An aspartate in a loop, its negative charge set beside a patch of hydrophobic strand residues, marks this site on ubiquitin-related modifier 1 homolog from flowering plants (Mesangiospermae). The binder is a nanobody.

Target sequence: MQLTLEFGGGLELLCDSVKSHNINVDPQDGEEQLTMKNLLSWVRTNVIKERPEMFMKGDSVRPGVLVLVNDTDWELSGQLETVLEEKDNVVFISTLHGG

Starting nanobody: EVQLVESGGGVVQPGGSLRLSCAASGFLSSKSQLYWYRQAAGIERELIARIEADGTTYYVDSVKGRFTISRDNSENTMYLQMNSLRAEDTGLYYCAAFTRSRVTGDVGFYWGQGTLVTVSS

Computed backbone of the complex, before any changes:
Amino acid sequence: MQLTLEFGGGLELLCDSVKSHNINVDPQDGEEQLTMKNLLSWVRTNVIKERPEMFMKGDSVRPGVLVLVNDTDWELSGQLETVLEEKDNVVFISTLHGG
Amino acid sequence: EVQLVESGGGVVQPGGSLRLSCAASGFLSSKSQLYWYRQAAGIERELIARIEADGTTYYVDSVKGRFTISRDNSENTMYLQMNSLRAEDTGLYYCAAFTRSRVTGDVGFYWGQGTLVTVSS
């Protein structure tokens, strides 16, 4: 499954200042669908190069990180249980002040 | 860079109304999603209302039916109409915006400075 990830609000600094990533990720063993929970685990391991605690807390994003799927807040699609589809665009953006 | 400026905060009695405004500089047209957050003393800032680029609105349960978010793209301004105000609505109210740069395509999130709302008898 091909996805686009975008990082903003300073989160791009955790992945070598690369703001946009075209990735290929598949559902985990025994699963038919890719969920946001699965994607976050994959991103922590494969995209985040340093200080993962600035991006995630537990199984979810750190408080103050917005998550948008196709420019719609993930609260509308089920947060961690959001099902991702081919060519989805996922934004992770920190809302903390200080530029 | 986007700049957001809130206004319209003040002191009001329970059951009263206020209308907050958020004036934006630059490019808050159809590309932007706009938000109202509030922060009560000792509590983390919380989202209370959102208006999507297509005009779709969302509210948290505690304000649903009492608050109305709206936008005027011709004036580059967002509003929050607050009715039936309660003491627990007291706090600092922030507007915020998510937008994409037309030039670079980069995403950004921007905050206003806040406007104080006090609901007391």
């Amino acid at each position: 499954m091909q996805l686009t990830l975008e990082f903003g609000g300073g989160l791009e600094l955790l992945c070598d200042s690369v703001k946009s990533h075209n990735i290929n990720v598949d559902p985990q063993d025994g699963e038919e669908q890719l969920t946001m929970k699965n994607l976050l685990s994959w991103v922590r391991t494969n995209v985040i190069k340093e200080r993962p605690e600035m991006f995630m807390k537990g199984d979810s994003v750190r408080p103050g990180v917005l998550v948008l799927v196709n420019d719609t807040d993930w609260e509308l699609s089920g947060q961690l249980e959001t099902v991702l589809e081919e060519k989805d665009n996922v934004v992770f953006i920190s809302t903390l002040h200080g530029g | 860079e986007v700049q957001l400026v809130e206004s319209g905060g003040g002191v009001v009695q329970p059951g009263g109304s206020l209308r907050l405004s958020c004036a934006a500089s630059g490019f808050l047209s159809s590309k932007s999603q706009l938000y109202w957050y509030r922060q009560a003393a000792g509590i983390e800032r919380e989202l209370i209302a959102r208006i999507e680029a297509d005009g779709t609105t969302y509210y948290v349960d505690s304000v649903k039916g009492r608050f109305t978010i709206s936008r005027d793209n011709s004036e580059n301004t967002m509003y929050l109409q607050m009715n039936s105000l309660r003491a627990e609505d007291t706090g600092l109210y922030y507007c915020a915006a998510f937008t994409r740069s037309r030039v670079t395509g980069d995403v950004g999130f921007y905050w206003g400075q806040g406007t104080l709302v006090t609901v007391s008898s």

All structures and binding outcomes here are computational estimates, and none has been measured. Residues are numbered sequentially along each chain, not by an antibody scheme. Each mutant is made from the best design so far and compared with it.

The first replacement is Gly105Arg, at a glycine in the binder's CDR3 loop that only grazes target Glu6. Predicted binding worsens. The arginine also stays at the fringe of Glu6, so opposite charges lie near each other without forming a salt bridge. The contacts do not explain the loss, though the loop may need glycine's flexibility.

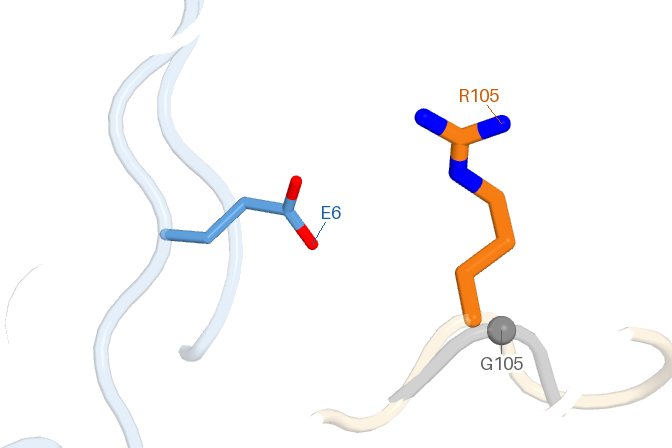
Gly105Arg near target Glu6, with the old residue in gray, the new one in orange and target residues in blue. In every panel, a dashed line is a polar contact in that particular model; a bond that most other predictions lack is treated as absent in the text.

Val107Ile enlarges a CDR3 valine that rests against target Glu6 and Val91. This mutant shows a gain in predicted affinity and is carried forward. Isoleucine keeps both contacts and reaches target Ile93, so its extra carbon probably covers more of the hydrophobic patch. Elsewhere, binder Phe98 meets target Asp71, while binder Asp106 loses its salt bridge to target Lys19.

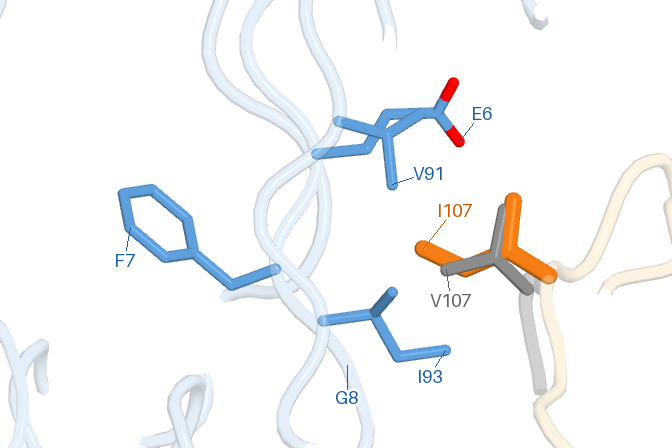
Val107Ile with target Glu6, Val91 and Ile93.

Gly105Arg/Gly108Ala replaces two CDR3 glycines that brush target Glu6 and Ile93, respectively. The pair is predicted to disfavor binding. Arg105 again hardly engages, and Ala108 has no stable contact. Binder Arg50 loses a salt bridge to target Glu75, and binder Trp111 a hydrogen bond to the backbone of target Thr95. Since Gly105Arg is unfavorable alone, the alanine need not be at fault.

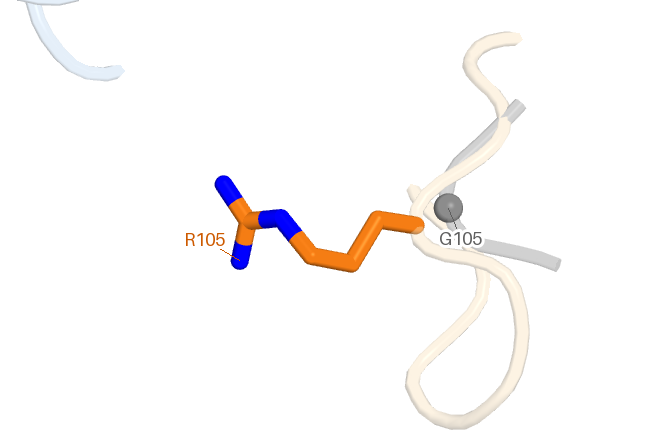
The Gly105Arg replacement of Gly105Arg/Gly108Ala, with no target residue near enough to draw.

Next comes Phe109His, at a CDR3 ring lying against target Leu66, Ile93 and Thr95. Computed binding worsens sharply. The mutant cannot be placed reliably on the target, so its contacts are unknown. Histidine is smaller and more polar than phenylalanine, and likely a poor partner for this mostly nonpolar surface.

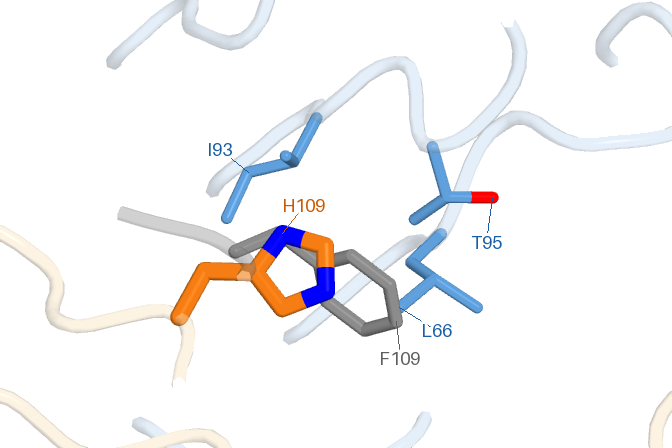
Phe109His with target Leu66, Ile93 and Thr95.

Phe98Ile/Arg100Lys alters two CDR3 residues. Phe98 contacts target Leu68, Asp71, Val91 and Ile93, while Arg100 forms salt bridges with target Glu6 and Asp71 and a hydrogen bond with Asn89. The mutant shows a large loss in predicted affinity, and no dependable bound arrangement emerges. Isoleucine lacks the broad ring and lysine the forked guanidinium group, so either could be responsible.

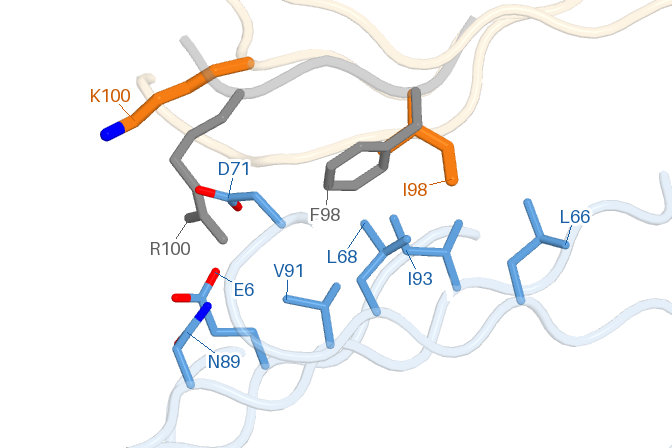
Phe98Ile/Arg100Lys with target Glu6, Leu68, Asp71, Asn89, Val91 and Ile93.

Arg50Ile removes a CDR2 arginine that leans on target Asp73 and pairs with Glu75. The replacement favors modelled binding and joins the best design so far. Isoleucine sits against target Asp73, Glu75 and Leu76. Binder Tyr35 now touches and hydrogen-bonds to Asp73, and binder Glu52 meets target Thr72. A snug fit that lets the neighbors settle seems worth more here than a salt bridge.

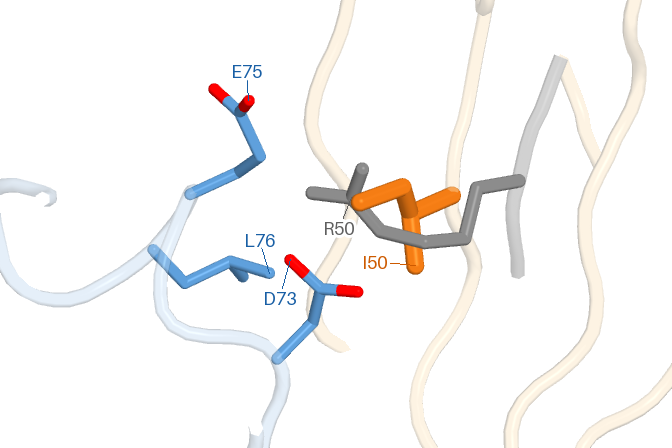
Arg50Ile with target Asp73, Glu75 and Leu76.

In Tyr58Trp/Gly108Thr, the outgoing CDR2 tyrosine lies against Glu75 and Leu76 on a target helix and hydrogen-bonds to Glu75, while the glycine skims target Ile93. Predicted binding worsens. Tryptophan keeps the packing but not the hydrogen bond, and threonine adds little contact. Binder Tyr35 and Phe109 also lose packing against target Asp73 and Ile93, respectively. The missing tyrosine hydroxyl may matter, but the two effects cannot be separated.

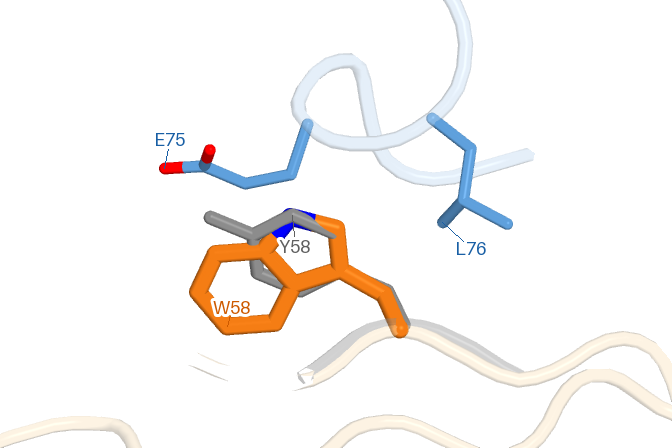
Tyr58Trp with target Glu75 and Leu76.

Arg100His shortens the CDR3 side chain that bridges target Glu6 and Asp71. The result is a loss in computed affinity. Histidine touches and hydrogen-bonds to Asp71 but makes neither salt bridge, presumably because it is too short and mostly uncharged. Binder Glu52 gains a hydrogen bond to target Thr72, while binder Tyr35 and Phe109 lose some hydrophobic contact.

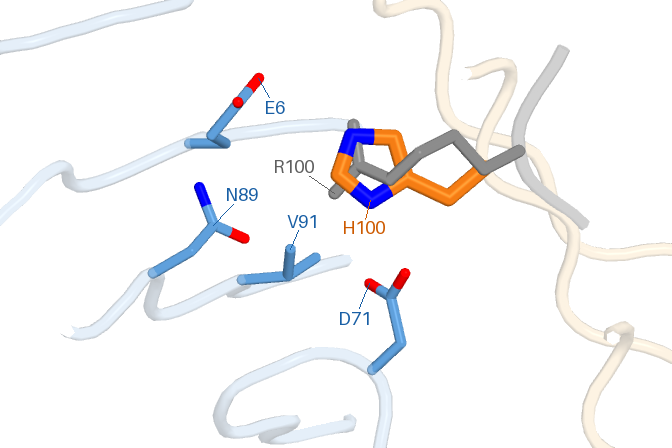
Arg100His with target Glu6, Asp71, Asn89 and Val91.

Gln33Ser trims a CDR1 glutamine that rests on target Asp71 and hydrogen-bonds to its backbone. This replacement strongly disfavors binding in the prediction. Serine holds no lasting contact with the target. Although it too can form hydrogen bonds, it is probably too short to span the gap.

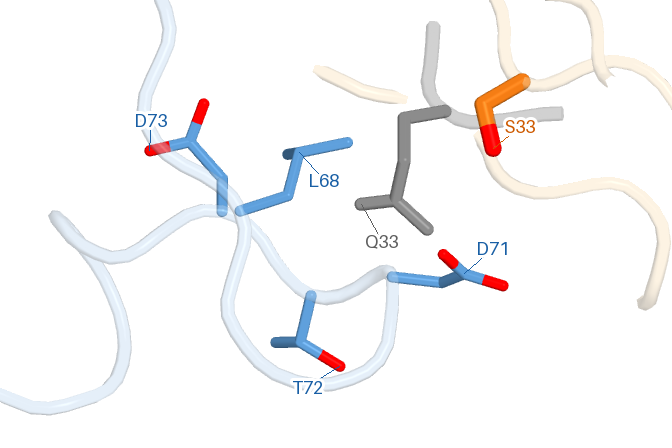
Gln33Ser with target Leu68, Asp71, Thr72 and Asp73.

Ile50Glu/Arg100Ser exchanges the isoleucine lying on target Asp73, Glu75 and Leu76, and the arginine paired with target Glu6 and Asp71. Predicted binding worsens greatly, and the model finds no convincing placement. A plausible reading is that glutamate is repelled by the target's acids while serine forfeits the salt bridges, though their shares are unknown.

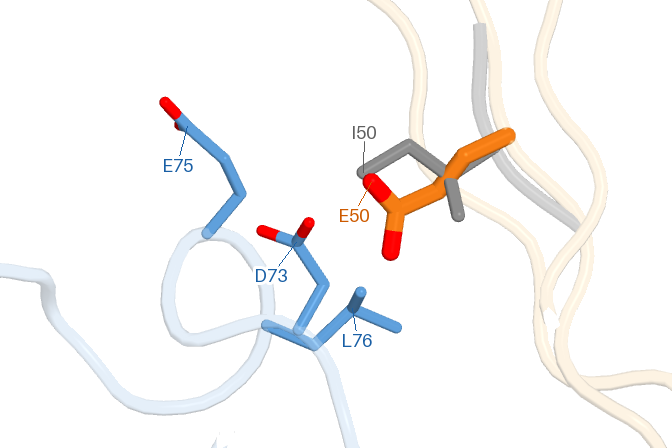
Ile50Glu with target Asp73, Glu75 and Leu76, the mutant overlaid on the earlier design's pose.

Gln33Ile/Gly108Ala replaces the glutamine bonded to the backbone of target Asp71 and the glycine at the edge of target Ile93. The mutant gains predicted affinity, and both replacements are kept. Ile33 nestles against target Leu68 and Thr72, whereas Ala108 scarcely reaches Ile93. Binder Phe98 lets go of target Asp71, and binder Ile107 of target Val91. Nonpolar packing may make up for the lost hydrogen bond in a way serine cannot, but neither replacement is tested alone.

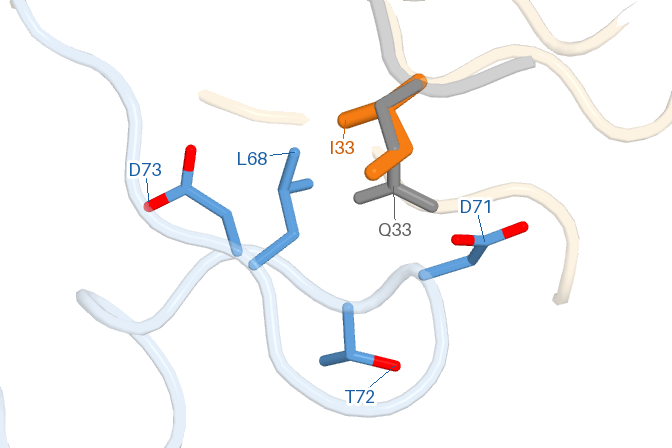
Gln33Ile with target Leu68, Asp71, Thr72 and Asp73.

Glu52Tyr/Phe98Tyr introduces two tyrosines. Glu52, in CDR2, touches target Thr72 and Leu76 and hydrogen-bonds to the Asp73 backbone, while Phe98 covers target Leu68, Val91 and Ile93. Together the replacements strongly disfavor modelled binding. Tyr52 preserves the glutamate's contacts, and Tyr98 trades Val91 for packing and a hydrogen bond with target Asp71. Binder Ile107 regains Val91, but binder Ile33 loses its packing and Tyr35 no longer rests on target Asp73. Added bulk at either position may displace these neighbors.

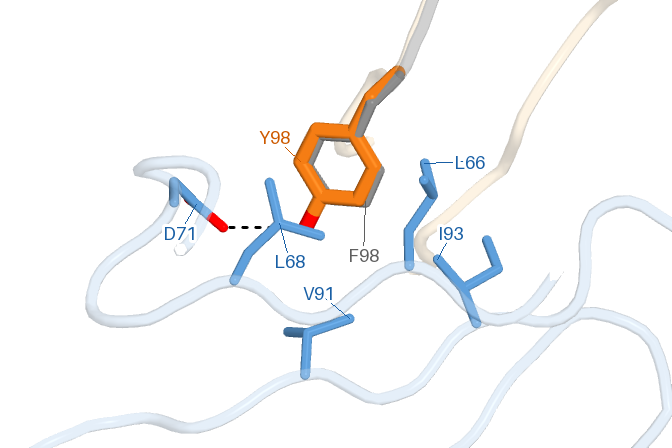
Phe98Tyr with target Leu66, Leu68, Asp71, Val91 and Ile93.

Arg100Ser now appears alone, removing the arginine that links target Glu6 and Asp71. Expected binding becomes much worse. Serine finds no steady partner, and binder Ile33 slips off target Thr72. Together with the histidine mutant, this suggests that the position needs both reach and positive charge.

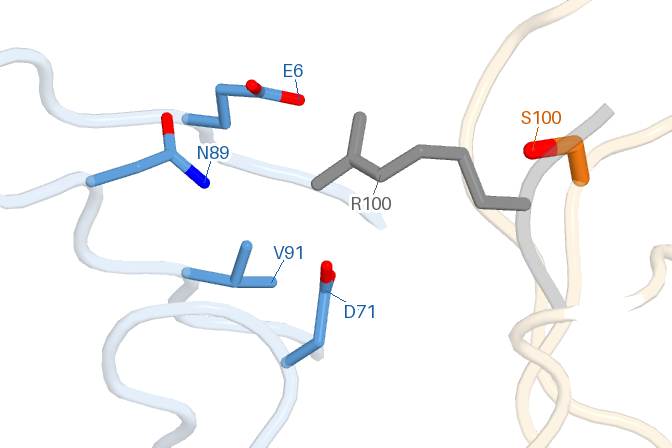
Arg100Ser with target Glu6, Asp71, Asn89 and Val91.

Glu52Trp replaces the glutamate that contacts target Thr72, Leu76 and the Asp73 backbone. The mutant shows a large loss in computed affinity. Tryptophan lies on Asp73 and Leu76 and bonds to the backbone of target Asp71. Although binder Ile107 recovers some packing, binder Tyr35 loses its hold on Asp73, and binder Ile33 leaves Thr72. The large ring seems to make its contacts at CDR1's expense.

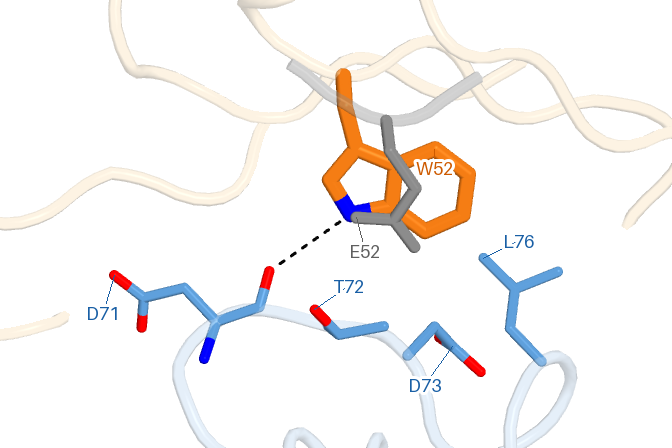
Glu52Trp with target Asp71, Thr72, Asp73 and Leu76.

Ile50Lys puts a positive charge where isoleucine meets target Asp73, Glu75 and Leu76. The replacement is predicted to disfavor binding. Lysine forms salt bridges with both acids but gives up Leu76. Binder Tyr35 and Thr56 lose packing, and binder Tyr58 its hydrogen bond to Glu75, though Ile107 gains contacts. As with arginine, charge pairing here apparently cannot match a close nonpolar fit.

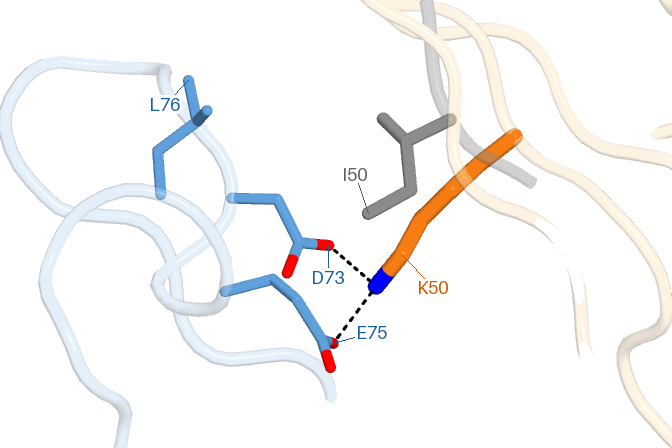
Ile50Lys with target Asp73, Glu75 and Leu76.

Glu52Arg reverses the charge of the binder residue set against target Thr72, Asp73 and Leu76. Predicted binding worsens sharply. Arginine makes only a hydrogen bond to Thr72, and the nanobody shifts. New contacts form with target Asp71 and Asp73, but binder Ile33 leaves target Leu68 and Thr72, and binder Tyr35 leaves target Leu66. The lost packing probably outweighs these gains.

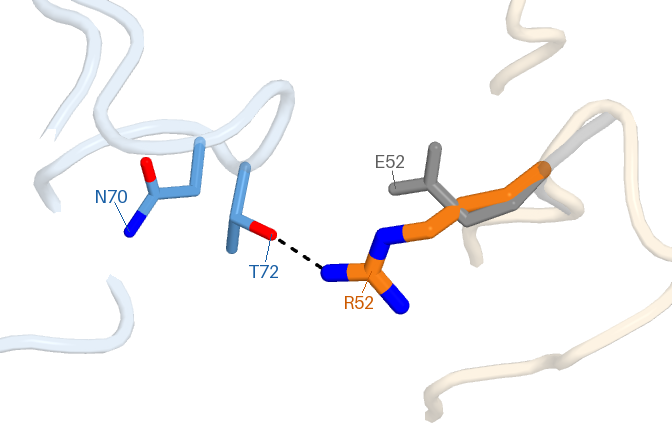
Glu52Arg with target Asn70 and Thr72, the earlier binder overlaid on the new pose.

The best design overall is Gln33Ile/Arg50Ile/Val107Ile/Gly108Ala, which has a confidently modelled interface and is predicted to bind far better than the start.

Its sequence: EVQLVESGGGVVQPGGSLRLSCAASGFLSSKSILYWYRQAAGIERELIAIIEADGTTYYVDSVKGRFTISRDNSENTMYLQMNSLRAEDTGLYYCAAFTRSRVTGDIAFYWGQGTLVTVSS

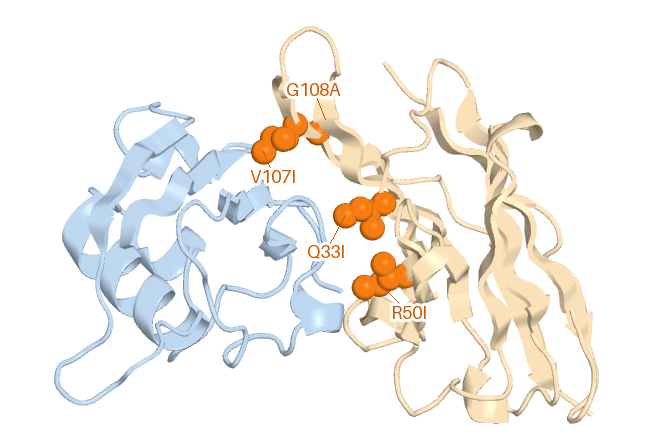
The final complex, with the target in pale blue, the binder in pale orange and side chains that differ from the start as orange spheres.

The predictions favor a binder that covers the target's hydrophobic strand residues Leu66, Leu68, Val91 and Ile93, using phenylalanines at binder positions 98 and 109 and isoleucine at 107. Isoleucine at 33, favored in combination with alanine at 108, extends that cover. Binder Arg100 supplies the long, positive side chain that spans target Glu6 and Asp71. Around target Asp73, Glu75 and Leu76, the preference is for nonpolar Ile50 on the binder, flanked by hydrogen bonds from Tyr35, Glu52 and Tyr58. Framework Trp111 holds the backbone of target Thr95.

The predictions argue against serine at binder position 33, histidine at 109, shorter side chains at 100 and bulky ones at 52. They also discourage adding positive charge simply because the site is acidic: it is favored at 100, but not at 50, 52 or 105.